# Substitutions in a minibinder against a *Trinickia symbiotica* protein

The target was the surface-adhesin protein E-like domain-containing protein of *Trinickia symbiotica*.

Target sequence: MKLLRRLLICFVALAASSQSDAAQWVHLASERDLSYEVDMDSVKSGPDGYLEYVGKTLWKVPAMLSGATKPVAVSITRYQIDCDHKAWRAIDTNYMTAEGEPAGKAQPKDAAWTPIGPGTVVDLMFRKVC

Starting binder sequence: EEEEEEEEDVEGWPRIKFRVLGHEYELYFKIVDEETATVRARLKQVKTGRSVNLKDIPIEQLAMQLGISPSSLERKIEEELQ

The two are predicted to dock like this:
């Protein structure tokens, strides 16, 4: 039996999976220095009962962020919202360059809950999903 | 319930102004941990007077909520402290 053919099948399945990773990004907000998009299909209750969603931040001026290996133009962040206490936190973030290449990641050491400020971008999501 | 003694102490705190989604804000802050870049902060929406105590928050997480870049927020904070 040829081990190479089984490795090739696994490789093809992995490549197909990564090529089908096309989120439907919905525009949430635009500011002077950045804009936000949300994958509304990612909105779900997590195992701990908090609402989760994936958001995209498009930075108009690429910058070196904490955990970045290159200037960041795009951040893909996984958020949680506590609908009962009106609080939020960022679980992890993946960075990309303007060319779409990986640029590092950030995982806060302590993903502490922060109250949601009235009229802020996170408050918009809170109103949509809570 | 959270204890409220911190809200009475915002007088004399440094303050930065900015806009998010068409609203004007004042952020009152003080540095509480330079190694983690953490500030104690109160956010006030100017036109309505609505405010919230953000407590102790890392600058990068604060910037995400405010919709401004972390480097812009760090610069504004540094400018206000110097």
């Amino acid at each position: 039996m040829k081990l190479l053919r089984r490795l090739l099948i696994c490789f093809v399945a992995l490549a197909a999976s990564s090529q089908s990773d096309a989120a439907q990004w919905v525009h949430l907000a635009s500011e002077r220095d950045l804009s936000y998009e949300v994958d509304m299909d990612s909105v779900k209750s997590g195992p701990d009962g908090y609402l989760e969603y994936v958001g995209k931040t498009l930075w108009k001026v690429p910058a070196m962020l904490s955990g970045a290996t290159k200037p960041v133009a795009v951040s893909i962040t996984r958020y949680q919202i506590d609908c009962d206490h009106k609080a939020w936190r960022a679980i992890d973030t993946n960075y990309m360059t303007a060319e779409g290449e990986p640029a590092g990641k950030a995982q806060p050491k302590d993903a502490a809950w922060t109250p949601i400020g009235p009229g802020t971008v996170v408050d918009l999501m809170f109103r949509k999903v809570c | 319930e959270e204890e409220e003694e911190e809200e009475e102490d915002v007088e004399g705190w440094p303050r930065i102004k900015f806009r998010v989604l068409g609203h004007e804000y004042e952020l009152y802050f003080k540095i509480v941990d330079e190694e983690t870049a953490t500030v104690r902060a109160r956010l006030k929406q100017v036109k309505t007077g609505r405010s919230v105590n953000l407590k102790d928050i890392p600058i990068e997480q604060l910037a995400m909520q405010l919709g401004i870049s972390p480097s812009s927020l760090e610069r504004k904070i540094e400018e206000e402290l110097q």

All structures and effects described here were computed, and none was confirmed by experiment.

## Glutamine 45 to histidine

With glutamine 45 changed to histidine, the binder's hold on the target was predicted to loosen. From the binder's third strand, Gln45 had grazed Pro118 and Gly119 in a target loop, whereas His45 grazed only Pro118. So small a difference did not explain the result, and the starting sequence remained the working design.

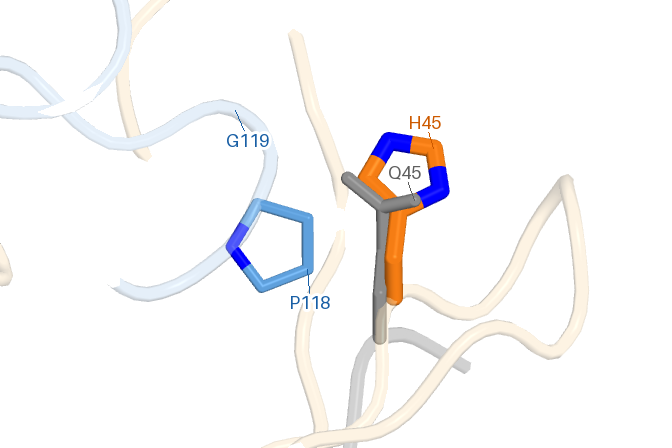
Glutamine 45 to histidine near target Pro118 and Gly119, with the old side chain gray, the new one orange and target residues blue. Throughout, dashed lines are the polar contacts of just the one model drawn; a bond that most other predictions lack is treated as absent in the text.

## Tyrosine 25 to phenylalanine

For the tyrosine 25 to phenylalanine candidate, predicted binding was about the same. Tyr25, in the second strand, had hydrogen-bonded to the backbone of target Pro118 and Gly119. Phenylalanine, which lacks the hydroxyl, instead rested against those residues and Thr120. Packing apparently compensated for the lost bonds, but the substitution was not kept.

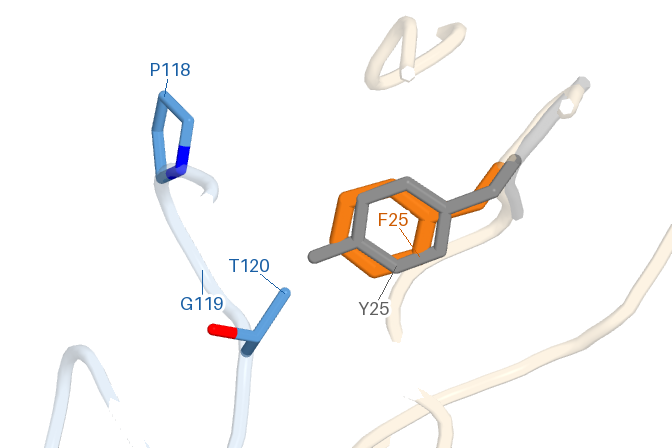
Tyrosine 25 to phenylalanine beside target Pro118, Gly119 and Thr120.

## Isoleucine 57 to methionine

Once isoleucine 57 was changed to methionine, the modelled interaction weakened. Both side chains reached target Thr114 from a binder loop, but with methionine the binder's Gln65 no longer lay against target Thr120. The branched, less flexible isoleucine may have supported this region better, and it stayed.

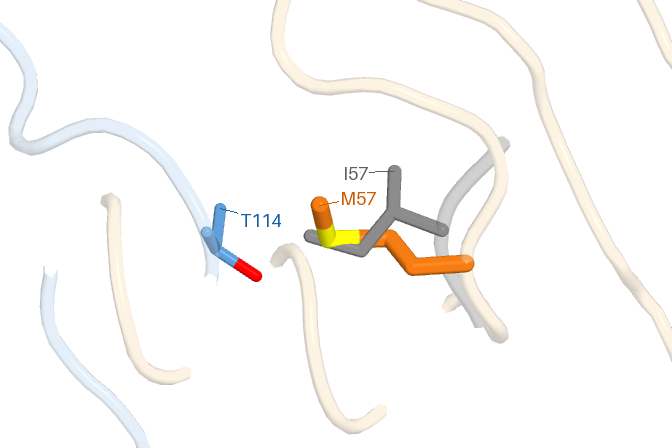
Isoleucine 57 to methionine at target Thr114, with the old binder laid onto the new pose.

## Leucine 21 to valine, tyrosine 25 to phenylalanine, alanine 37 to serine, serine 71 to glutamate

With these four substitutions, predicted binding deteriorated relative to the working design. The binder's loop residue Leu21 had packed against target Glu31, Val121 and Leu124 and formed a backbone hydrogen bond to Glu31; the shorter valine only brushed these residues. Binder Phe25 met target Gly119 and Thr120, Ser37 made no lasting contact, and Glu71 skimmed target Ala63. The loss could not be assigned to one substitution, and the set was dropped.

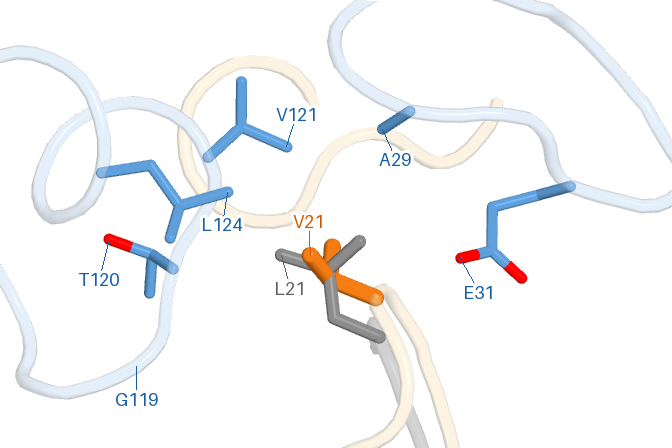
Leucine 21 to valine among target Ala29, Glu31, Val121 and Leu124.

## Leucine 21 to valine, isoleucine 57 to valine, glutamine 65 to serine, glycine 67 to tyrosine

The computed consequence of this combination was greatly weakened binding, and it was discarded. Gln65, in the binder's second helix, had hydrogen-bonded to the backbone of target Pro115 and Gly117 while packing against Trp88, Ile116, Thr120 and Val122. Serine retained only the Trp88 contact, probably because it was too short to reach the loop. Both new valines also lost packing, although binder Tyr67 settled against target Tyr36 and Val121. Losing the glutamine was a plausible cause, but it was not tested alone.

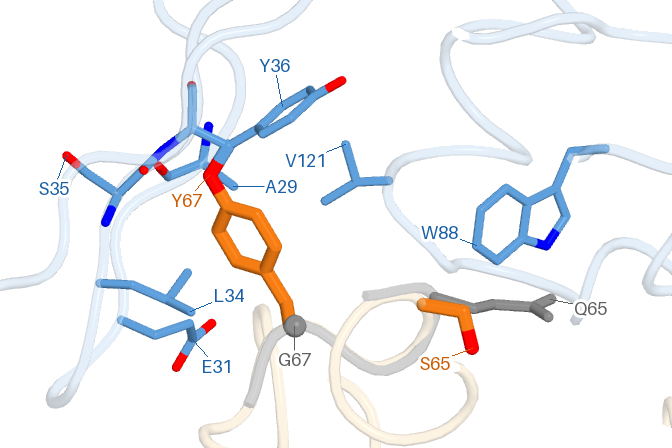
Glutamine 65 to serine and glycine 67 to tyrosine, with target Tyr36, Trp88 and Val121.

## Tyrosine 25 to asparagine, methionine 64 to leucine, glutamine 65 to lysine, proline 70 to tyrosine

When these substitutions were modelled, the complex was severely destabilized, and none was kept. The binder could not be placed reliably, so the new contacts were unknown. Previously, binder Met64 had rested on target Ala90 and binder Pro70 on target Trp59, while Tyr25 and Gln65 had bonded to the target's loop backbone. Replacing both of those bonding side chains at once may have contributed.

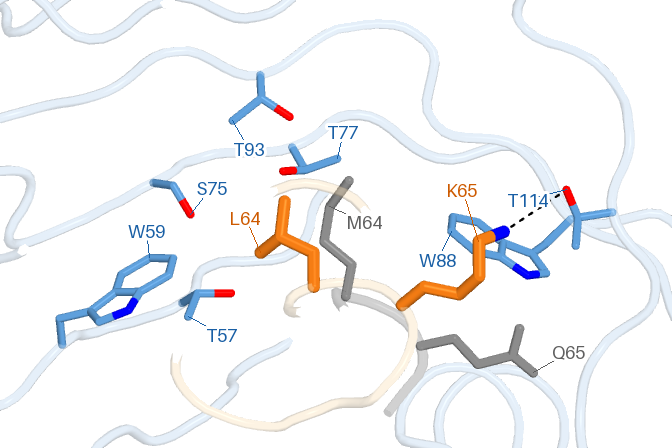
Glutamine 65 to lysine and methionine 64 to leucine, with target residues including Trp59, Trp88 and Thr114.

## Arginine 50 to glutamine

With arginine 50 changed to glutamine, the binder's predicted hold stayed about level. Arg50, in the fourth strand, had sat near the positively charged target Lys86 and Arg127. Glutamine removed the like-charge pairing and still packed against target Pro118. The repulsion seemed to cost little, and arginine remained.

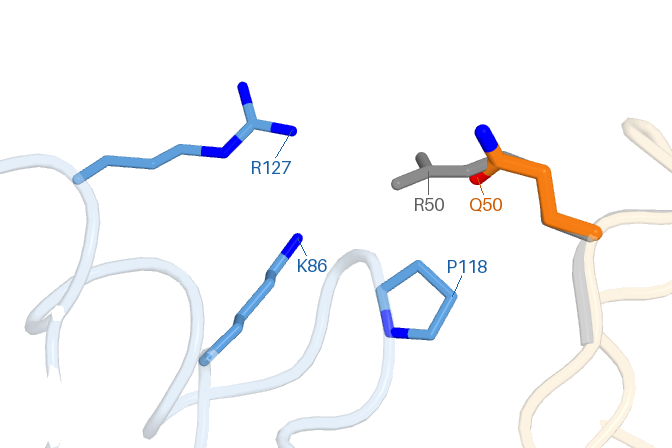
Arginine 50 to glutamine near target Lys86, Pro118 and Arg127.

## Leucine 54 to tyrosine

For the leucine 54 to tyrosine candidate, predicted binding was better. Leu54, also in the fourth strand, had lain against target Pro115, and tyrosine covered Thr114 as well. Aromatic rings pack well against proline, and the broader coverage probably outweighed the loss of a hydrogen bond from binder Gln61 to target Thr114. This candidate became the working design.

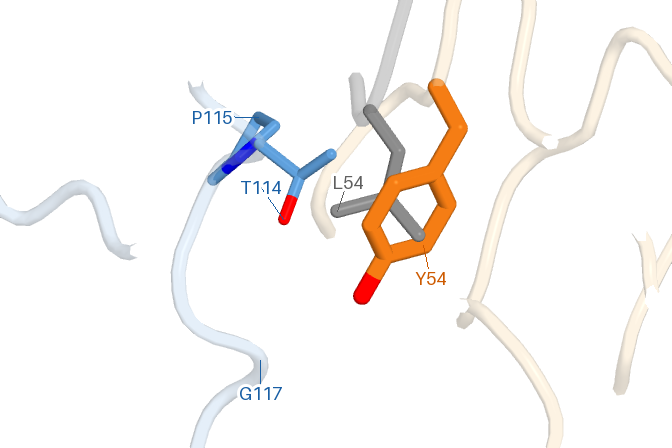
Leucine 54 to tyrosine beside target Thr114, Pro115 and Gly117.

## Leucine 21 to valine, tyrosine 54 to leucine, glutamine 61 to threonine, glutamine 65 to tryptophan

Once these substitutions were made, the predicted interaction was badly undermined, and no dependable pose emerged. The set reversed the gain at binder position 54 and replaced Gln65, which by then also hydrogen-bonded to target Thr114. A bulky indole would be unlikely to reproduce the amide's bonds, although its effect was not isolated. The working design was unchanged.

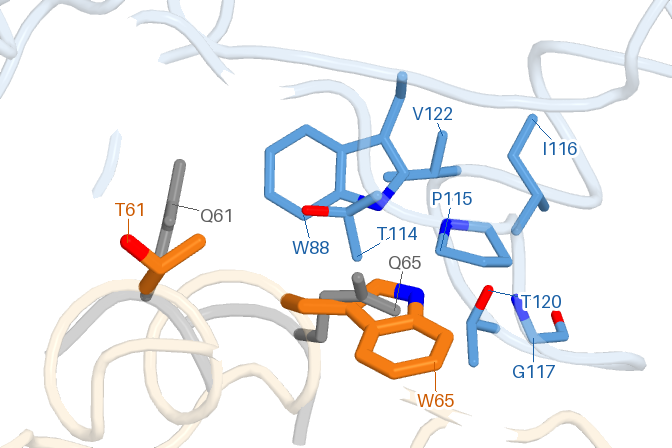
Glutamine 65 to tryptophan and glutamine 61 to threonine, with target Trp88, Thr114, Pro115, Gly117 and Val122.

## Tyrosine 25 to phenylalanine, glutamine 45 to asparagine, glutamate 60 to lysine, glycine 67 to alanine

With this set, computed binding fell below that of the working design, which was retained. Glu60, in the binder's second helix, had hydrogen-bonded to target Ser66 and packed against target Leu65, whereas the oppositely charged lysine hardly reached Ser66. Binder Leu21 and Met64 also lost backbone hydrogen bonds. A new bond from Asn45 to the backbone of target Pro118, and packing by Phe25 on target Thr120 and Ala67 on target Val121, apparently did not compensate.

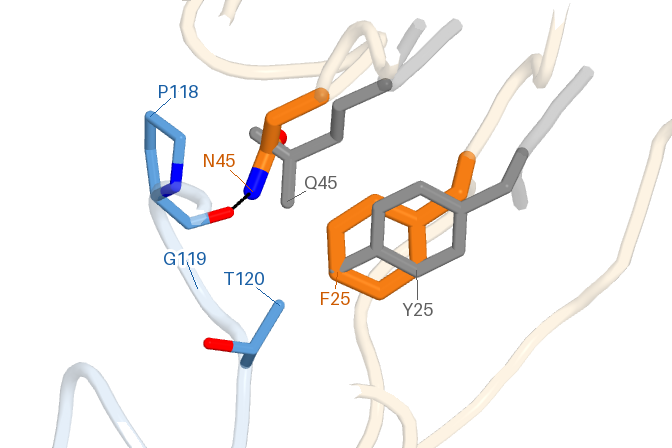
Tyrosine 25 to phenylalanine and glutamine 45 to asparagine at target Pro118, Gly119 and Thr120.

## Histidine 23 to asparagine

The predicted consequence of changing histidine 23 to asparagine was essentially preserved binding. This second-strand position exchanged packing against target Gly119 for a hydrogen bond to its backbone, while binder Glu60 lost a bond to target Ser66. The changes appeared to balance, and histidine was kept.

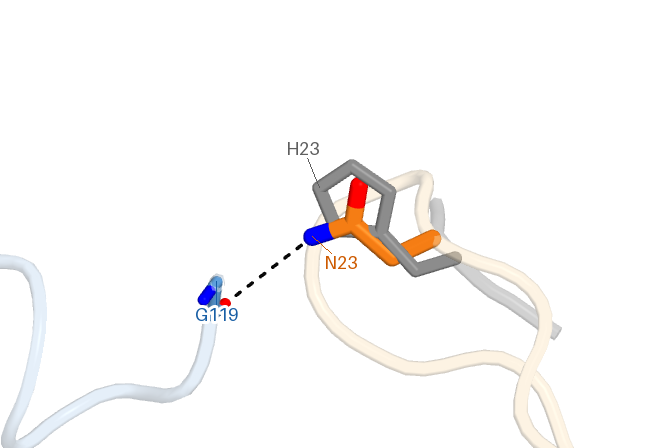
Histidine 23 to asparagine beside target Gly119.

## Leucine 21 to threonine

When leucine 21 to threonine was modelled, the complex was largely unaffected. Threonine gave up packing against target Val121 and Leu124, but kept the backbone bond to Glu31 and gained one to the backbone of Gly119. A polar contact could apparently stand in for hydrophobic packing here. The substitution was not adopted.

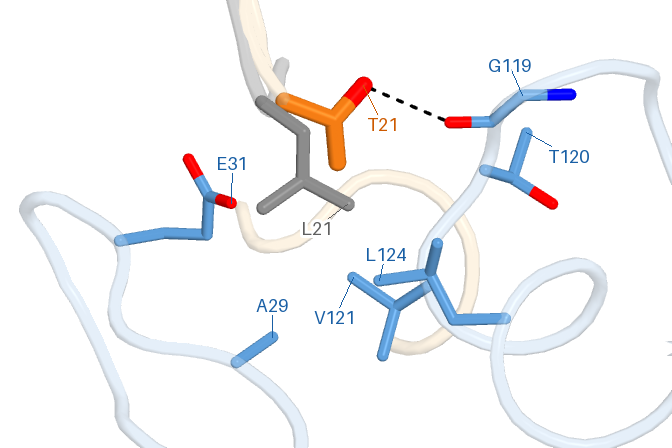
Leucine 21 to threonine among target Glu31, Gly119, Val121 and Leu124.

## Valine 52 to tyrosine

With valine 52 changed to tyrosine, the binder's hold was predicted to loosen sharply. Both side chains packed against target Pro115 and Pro118 from the fourth strand, so the contacts did not explain the loss. The ring may have been too large for this site, and valine stayed.

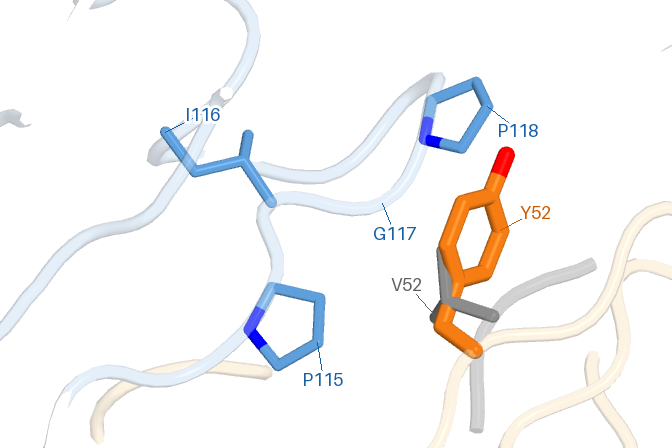
Valine 52 to tyrosine beside target Pro115 and Pro118.

## Proline 70 to alanine

For the proline 70 to alanine candidate, predicted binding improved. Pro70, in the binder's third helix, had leaned on target Trp59 and Leu65, whereas alanine made no persistent contact. Binder Glu60 also lost contacts, but Tyr54 gained a hydrogen bond to the backbone of target Gly117 and Leu21 met target Ala29. The benefit was probably indirect, arising from a small repositioning of the binder. Ala70 entered the working design.

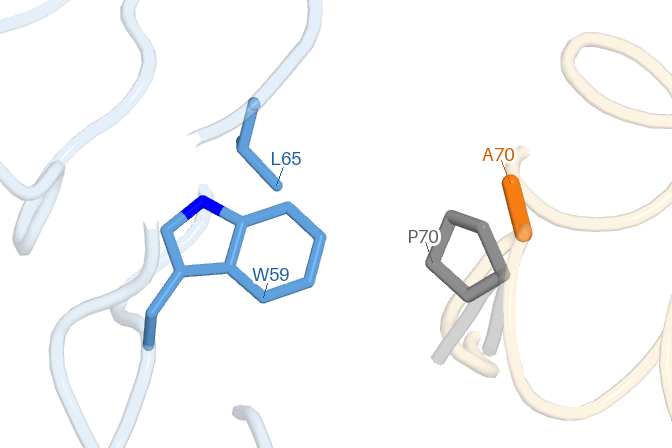
Proline 70 to alanine near target Trp59 and Leu65.

## Glutamine 45 to histidine, with Tyr54 and Ala70 present

Once glutamine 45 was changed to histidine in this background, the predicted interaction was about as strong as in the working design. Histidine now packed against target Pro118, which glutamine had only grazed. Its earlier penalty thus seemed to depend on context. It was not carried forward from this candidate.

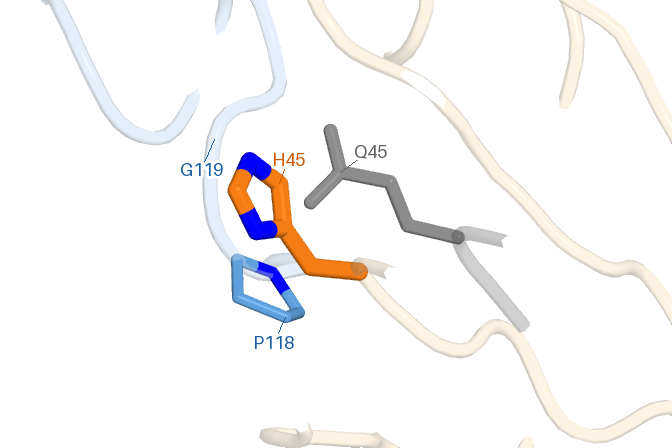
Glutamine 45 to histidine near target Pro118 and Gly119.

## Glutamate 2 to alanine, tyrosine 25 to phenylalanine, glutamine 45 to histidine, glutamine 61 to threonine

With these substitutions together, predicted binding improved over the working design, and all four were adopted. Phe25 lay against target Gly119 and Thr120, and His45 against target Pro118 and Gly119. Binder position 2 stayed clear of the target, and position 61 remained marginal. Binder Tyr54 gained a hydrogen bond to the backbone of target Pro115, and Gln65 a main-chain bond with target Val122. The paired rings may have fitted the loop more closely, but neither had helped alone, so the credit belonged to the set.

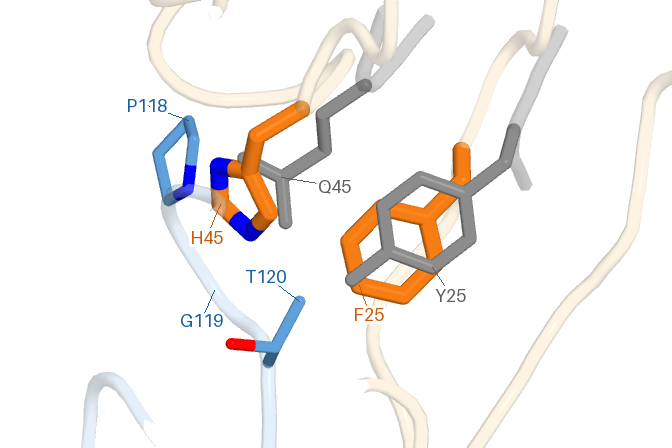
Tyrosine 25 to phenylalanine and glutamine 45 to histidine at target Pro118, Gly119 and Thr120.

## Histidine 23 to aspartate, serine 51 to proline, tyrosine 54 to glutamine, glutamine 65 to methionine

The modelled consequence of this combination was much weaker binding, with no trustworthy placement of the binder. His23 and Ser51 had only skirted the target, but Tyr54 and Gln65 had both bonded to the backbone of target Pro115 and Gly117. Methionine cannot match an amide's hydrogen bonding, and proline could have distorted the fourth strand. These possible causes were not separated, and the set was dropped.

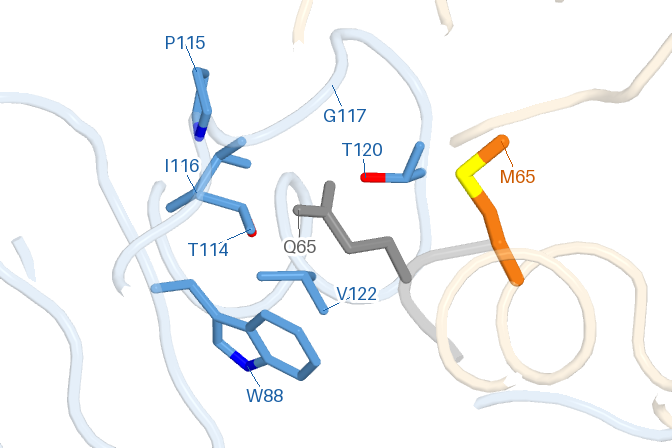
Glutamine 65 to methionine near target Trp88, Thr114, Pro115 and Gly117, with the variant laid onto the earlier design's pose.

## Leucine 66 to phenylalanine

When leucine 66 to phenylalanine was modelled, the complex was strongly destabilized. Both side chains met target Thr120 from the binder's second helix. With phenylalanine, however, the adjacent Gln65 lost its hydrogen bonds to target Thr114 and the Pro115 backbone, and binder Ile57 left Thr114. The larger ring probably displaced its neighbour, and leucine was retained.

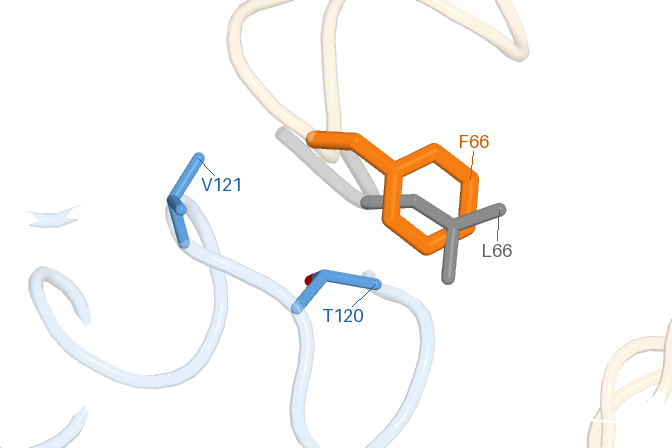
Leucine 66 to phenylalanine beside target Thr120 and Val121.

## The final design

The best design combined Ala2, Phe25, His45, Tyr54, Thr61 and Ala70. Its interface was modelled with confidence, and its predicted binding far exceeded that of the starting binder.

Final binder sequence: EAEEEEEEDVEGWPRIKFRVLGHEFELYFKIVDEETATVRARLKHVKTGRSVNYKDIPIETLAMQLGISASSLERKIEEELQ

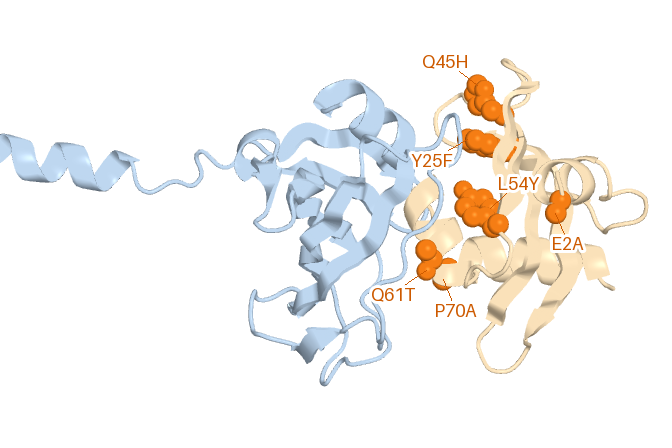
The final complex, with the target pale blue, the binder pale orange and side chains that differ from the start as orange spheres.

## What the predictions favored

The predictions favored a binder that enclosed the target loop from Thr114 to Thr120 and hydrogen-bonded to its backbone. Binder Gln65 supplied a long, neutral polar side chain that bonded to this loop while packing against target Trp88 and Val122. Every candidate lacking it fared far worse, although each carried other substitutions too. Binder Tyr54 added an aromatic surface over target Thr114 and Pro115, along with further backbone bonds.

Around these anchors, the models preferred aliphatic side chains on the binder: valine at 52, isoleucine at 57 and leucine at 66. Phe25 and His45 suited the target's Pro118 to Thr120 stretch as part of a combination, and alanine was preferred to proline at binder position 70. Binder positions 21, 23 and 50 tolerated the neutral polar residues tried singly there. The changes to avoid were aromatic bulk at 52 or 66, methionine at 57, and combinations that removed Gln65 or its bonds to the loop.